Substitutions in an antibody Fv against a PTS subunit IIA

The target is PTS lactose/cellobiose transporter subunit IIA from Lentilactobacillus: MKDAELNQISMTMLSQAGKAKKNIQEALVVMEQSEADADRVAEYLGNAHEALVEAHKAQNRAIKHSDTLTYSLLFTHAQDTLMNTEEGLFLVQHFIKIINNKLK

The starting Fv, with heavy (H:) and light (L:) chains each numbered sequentially and target residues left unprefixed, is: VH: EVQLVESGGGLVKPGGSLKLSCAASGFTFSSYYMSWVRQTPEKRLEWVAMIKDNGDATYYPDSVKGRFTISRDNAKNTLYLQMSSLRSEDTAMYYCARSLGPYSFEYWGQGTLVTVSA VL: DIQMTQSPASQSASLGESVTITCLASQTIISYLAWYQQKPGKSPQLLIYAAKRLDDGVPSRFSGSGSGTKFSFKISSLQAEDFVSYYCQQSMLGEITFGGGTKLEIK

All structures and binding effects here are predicted by computer, and none has been measured.

1. Is L:S31T something I'd regret ordering? Probably; predicted binding is worse than for the starting design, which remains the parent sequence. L:Ser31 in CDR-L1 hydrogen-bonds to target His49. Threonine keeps the hydroxyl and adds a methyl, but the variant cannot be placed reliably on the target, so the cause is unclear.

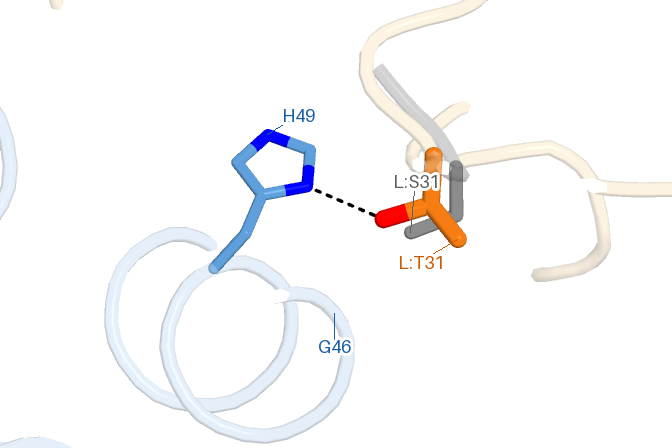
L:S31T is shown near Gly46 and His49, with the old side chain gray, the new one orange and target residues blue. Dashes in these pictures mark polar contacts in a single prediction; the text goes by what most predictions agree on, which may be fewer bonds.

2. Is H:F27Y a gain, a loss or neutral? A predicted loss, so the parent sequence stays. H:Phe27 in CDR-H1 only grazes Ile63, in a target loop. Tyrosine yields no dependable complex, and so slight an original contact does not explain why.

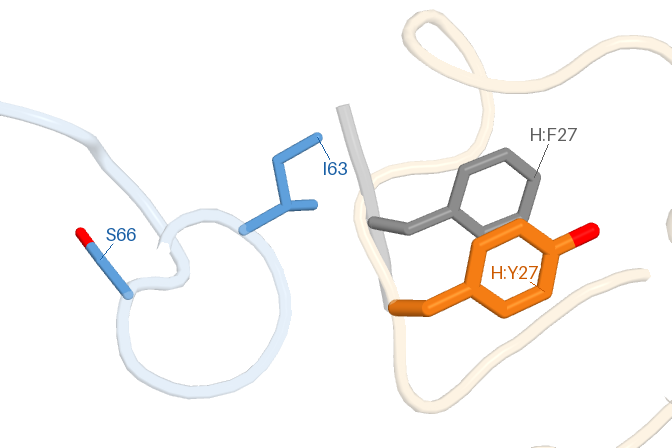
H:F27Y is shown with Ile63 and Ser66.

3. Does H:F27W/H:P102S/H:Y103M/L:L93M help or hurt? It hurts predicted binding and is dropped. Besides enlarging H:Phe27, it replaces H:Pro102, which rests on Glu86, and H:Tyr103, which lies against His49, Val53 and Glu86. It also replaces L:Leu93, which meets Gln93, His94 and Lys97. The new binding arrangement is uncertain, and no single substitution can be blamed.

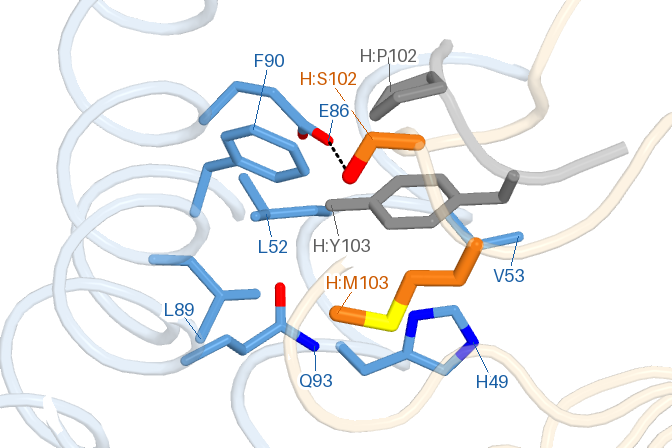
H:Y103M and H:P102S are shown with target residues including His49, Val53 and Glu86.

4. Can you tell me whether L:I30R damages the interface? Yes, predicted binding suffers, and the parent sequence stands. L:Ile30 in CDR-L1 sits against Ala42 and Leu45 on a target helix. A long, charged side chain may suit that nonpolar patch poorly, though there is no trustworthy model of the variant to confirm it.

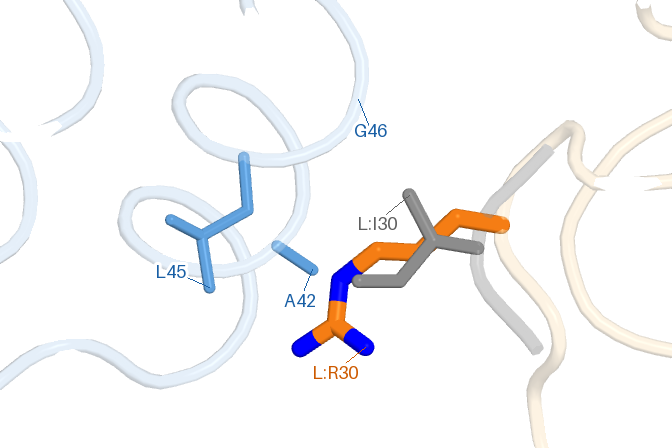
L:I30R is shown with Ala42, Leu45 and Gly46.

5. Does L:G94R send binding up, down or flat? Up, by a large predicted margin, and this variant becomes the parent sequence. The CDR-L3 glycine only brushes Phe90. Arginine lies against that ring, forms a salt bridge with Glu87 and hydrogen-bonds to the Glu86 backbone. Its long stem and positive tip appear well matched to an aromatic ring beside acidic residues. Elsewhere, H:Thr28 gains contact with Ile63, while L:Ser31 loses its bond to His49.

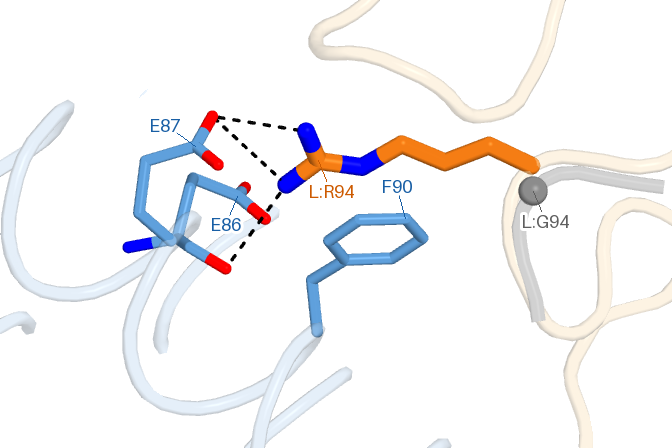
L:G94R is shown with Glu86, Glu87 and Phe90.

6. Would I regret ordering H:Y33N/H:Y103F/H:E106V? Probably; predicted binding is far worse, so it is discarded. H:Tyr33 touches Met83 and hydrogen-bonds to Glu87, and H:Glu106 bonds to Asn60, but neither replacement keeps a steady hold. H:Phe103 still meets His49 and Val53 and adds Leu52, yet lacks the hydroxyl that bonded to Glu86. The salt bridge from H:Lys52 to Glu87 also goes. The combined polar losses plausibly explain the drop.

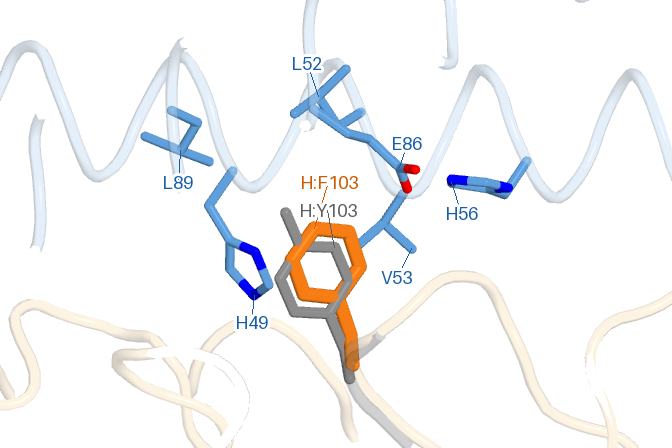
H:Y103F is shown with target residues including His49, Leu52, Val53 and Glu86.

7. Should H:P102T/L:Y49F/L:D55E be labelled gain, loss or neutral? A large predicted loss, leaving the parent sequence unchanged. Threonine gives up the CDR-H3 proline's contact with Glu86 and may loosen that loop. In the framework, L:Phe49 still covers Val53 and Lys57 but cannot make tyrosine's hydrogen bond to Glu54. L:Glu55 preserves the salt bridge to Lys57. Heavy-chain contacts with Gln79, Met83 and Glu87 are also lost, suggesting wider disruption.

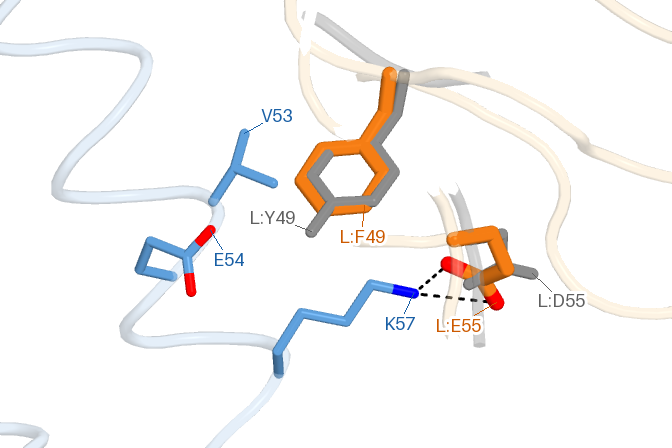
L:Y49F and L:D55E are shown with Val53, Glu54 and Lys57.

8. Is H:T28S/H:Y32R/H:G101P/L:Y32D a help or a hindrance? A hindrance to predicted binding, and it is not kept. H:Ser28 trades a bond to the Asp67 backbone for one to the Ile63 backbone. H:Arg32 retains Asn60 and adds bonds to Gln59 and the His56 backbone, H:Pro101 settles against His56, and L:Asp32 bonds to His49 and Gln93. However, H:Ser31 loses Gln79, H:Lys52 its salt bridge to Glu87, and H:Tyr103 its contact with His49. The new contacts apparently fail to repay those losses.

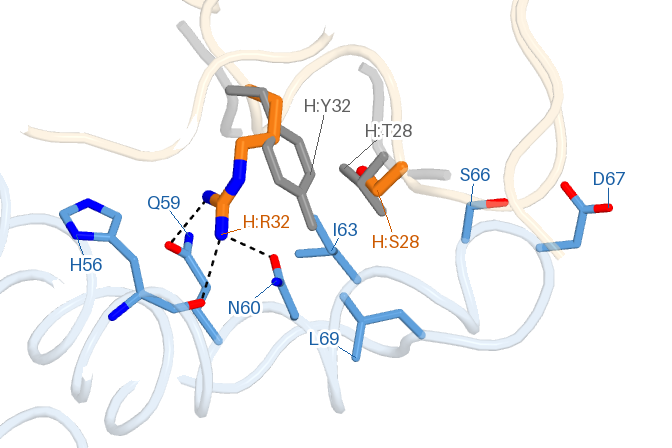
H:Y32R and H:T28S are shown with target residues including His56, Gln59, Asn60 and Ile63.

9. Could you say whether L:R94Y harms the interface? Yes, predicted binding suffers greatly, so arginine stays. Tyrosine still lies against Phe90 but loses the Glu87 salt bridge and the bond to the Glu86 backbone. Since this is the only substitution, it suggests that covering the ring is insufficient and that arginine's charged tip supplies much of the benefit.

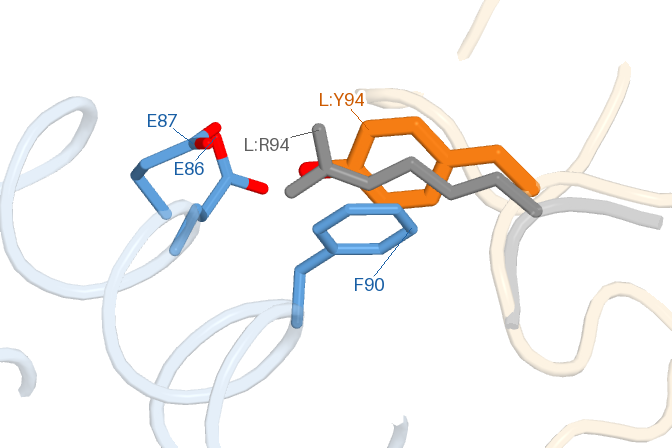
L:R94Y is shown with Glu86, Glu87 and Phe90.

10. Up, down or flat: what does H:T28I/H:S104Y/L:R53K/L:M92L do to binding? Up in the prediction, making this the new parent sequence. H:Ile28 gives up threonine's bond to the Asp67 backbone but lays a nonpolar side chain against Ile63 and Leu69. In CDR-H3, H:Tyr104 rests on His49 and hydrogen-bonds to it, where serine had no lasting contact. L:Lys53 remains peripheral, near Glu50 and Glu54, and L:Leu92 touches Gln93 less than methionine did. The new heavy-chain contacts are plausible contributors, but neither is tested alone.

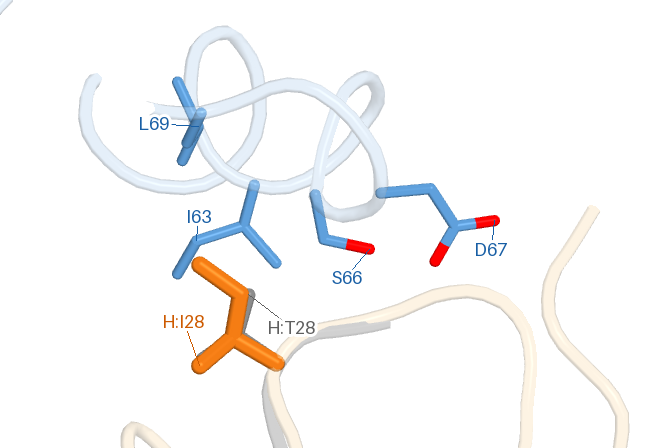
H:T28I is shown with Ile63, Ser66, Asp67 and Leu69.

11. Is H:D53Q/H:N54D/L:S31T an order I'd regret? No, it improves predicted binding, and all three substitutions enter the parent sequence. The contacts offer little explanation. In CDR-H2, H:Gln53 meets Met83 as aspartate did, and position 54 stays clear of the target. L:Thr31 skims Gly46 and His49, as serine did, and now Glu50 too. H:Lys52 keeps touching Glu87 without its salt bridge, and H:Tyr33 leaves Met83. L:S31T fared worse alone in variant 1, so its effect may depend on context, or its companions may offset it.

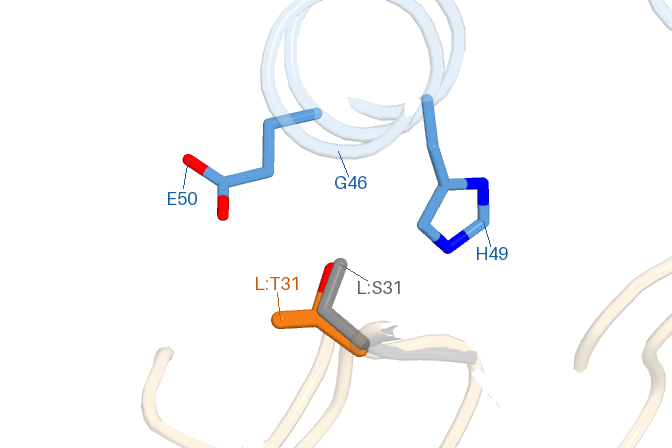
L:S31T is shown with Gly46, His49 and Glu50.

12. Does H:G26N/H:F27N/L:Y49R/L:D55H count as a gain, a loss or neutral? A predicted loss, and it is set aside. The CDR-H1 asparagines add no direct contact. L:Arg49 forms a salt bridge with Glu54 but brings positive charge close to Lys57, while L:His55 touches that lysine without aspartate's salt bridge. Together these probably make the surroundings of Lys57 less favorable.

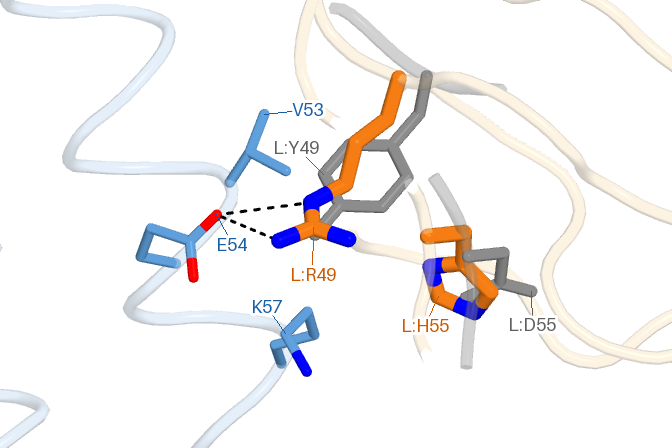
L:Y49R and L:D55H are shown with Val53, Glu54 and Lys57.

13. Does L:E95D help or hurt? Neither; predicted binding is about the same, and the parent sequence keeps glutamate. This CDR-L3 residue paired with Lys97 in the starting design but no longer has a stable partner, and neither does the shorter aspartate. A salt bridge appears between L:Lys53 and Glu54 without evident benefit.

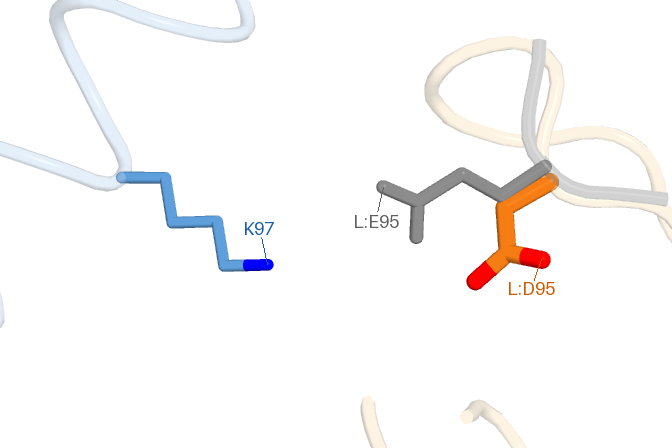
L:E95D is shown with Lys97.

14. Would you be able to tell me whether H:Y103R/L:I30L/L:A50G damages the interface? Yes, predicted binding falls sharply, and the variant is rejected. H:Arg103 forms a salt bridge with Glu86 but abandons tyrosine's contacts with His49 and Val53. L:Leu30 keeps Leu45 and adds Ala42, L:Gly50 loses a faint touch on Glu50, and H:Arg98 loses its bond to Asn60. Removing the aromatic ring is a likely cost, though it is not isolated.

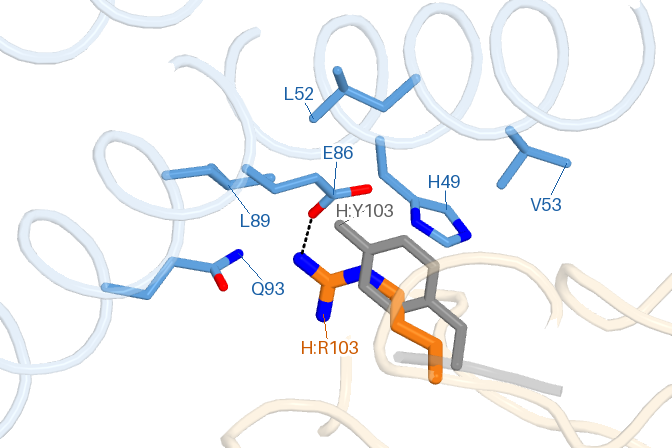
H:Y103R is shown with target residues including His49, Val53 and Glu86.

15. Is binding up, down or flat with H:L100W/H:P102V/L:I30E? Far down in the prediction, so the parent sequence holds. H:Trp100 retains Val53 and His56 but loses leucine's contact with Lys57, and H:Val102 hardly reaches Glu86. L:Glu30 leaves nonpolar Leu45 and hydrogen-bonds to Gln93. Bonds from H:Ser31 to Gln59 and from H:Arg98 to Asn60 also vanish. Poorer fit in both CDR-H3 and CDR-L1 may be responsible.

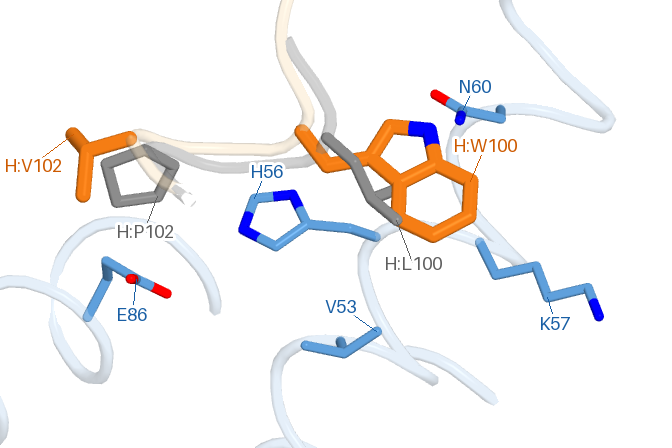
H:L100W and H:P102V are shown with target residues including Val53, His56, Lys57 and Glu86.

16. Might I regret ordering H:K52S/L:I30Y/L:L92M/L:R94P? Probably; predicted binding is far worse, and it is not adopted. H:Ser52 no longer reaches Glu87, and L:Pro94 loses arginine's hold on Glu86, Glu87 and Phe90. L:Tyr30 spreads across Ala42, Leu45 and Gln93, while L:Met92, like leucine, only brushes Gln93. Given variants 5 and 9, losing the arginine is probably a major cause.

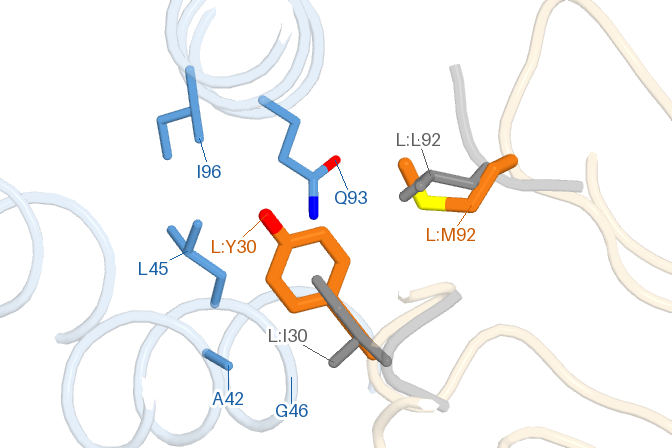
L:I30Y and L:L92M are shown with target residues including Ala42, Leu45 and Gln93.

The best design is variant 11, which has a confidently modelled interface and far better predicted binding than the start. It carries H:T28I/H:D53Q/H:N54D/H:S104Y/L:S31T/L:R53K/L:M92L/L:G94R: VH: EVQLVESGGGLVKPGGSLKLSCAASGFIFSSYYMSWVRQTPEKRLEWVAMIKQDGDATYYPDSVKGRFTISRDNAKNTLYLQMSSLRSEDTAMYYCARSLGPYYFEYWGQGTLVTVSA VL: DIQMTQSPASQSASLGESVTITCLASQTIITYLAWYQQKPGKSPQLLIYAAKKLDDGVPSRFSGSGSGTKFSFKISSLQAEDFVSYYCQQSLLREITFGGGTKLEIK

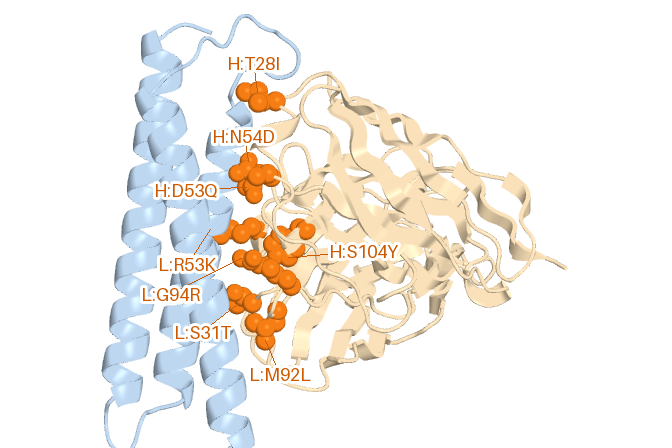
The final complex is shown with the target pale blue, the binder pale orange and side chains that differ from the start as orange spheres.

What does this target want from a binder? Most clearly, the predictions favor arginine at L:94, spanning Phe90, Glu87 and the Glu86 backbone. With less direct evidence, they favor a CDR-H3 that keeps Leu100 against Val53, His56 and Lys57, Pro102 against Glu86, and tyrosines at 103 and 104 around His49. Tyrosines at H:33, H:103 and L:49 offer hydroxyls to Glu87, Glu86 and Glu54, respectively.

Target Lys57 is suited by the acidic L:Asp55, L:Asp56 and H:Glu106, and Asn60 by hydrogen-bonding partners such as H:Tyr32, H:Arg98 and H:Glu106. Nonpolar residues fit at the edges, with L:Ile30 on Leu45 and H:Ile28 on Leu69.

The predictions discourage removing L:Arg94, placing charge at L:30, bringing positive charge near Lys57, and trading established ring contacts or hydrogen bonds for new contacts elsewhere. Much of this comes from combined substitutions, so it is less certain for individual positions than the preference at L:94.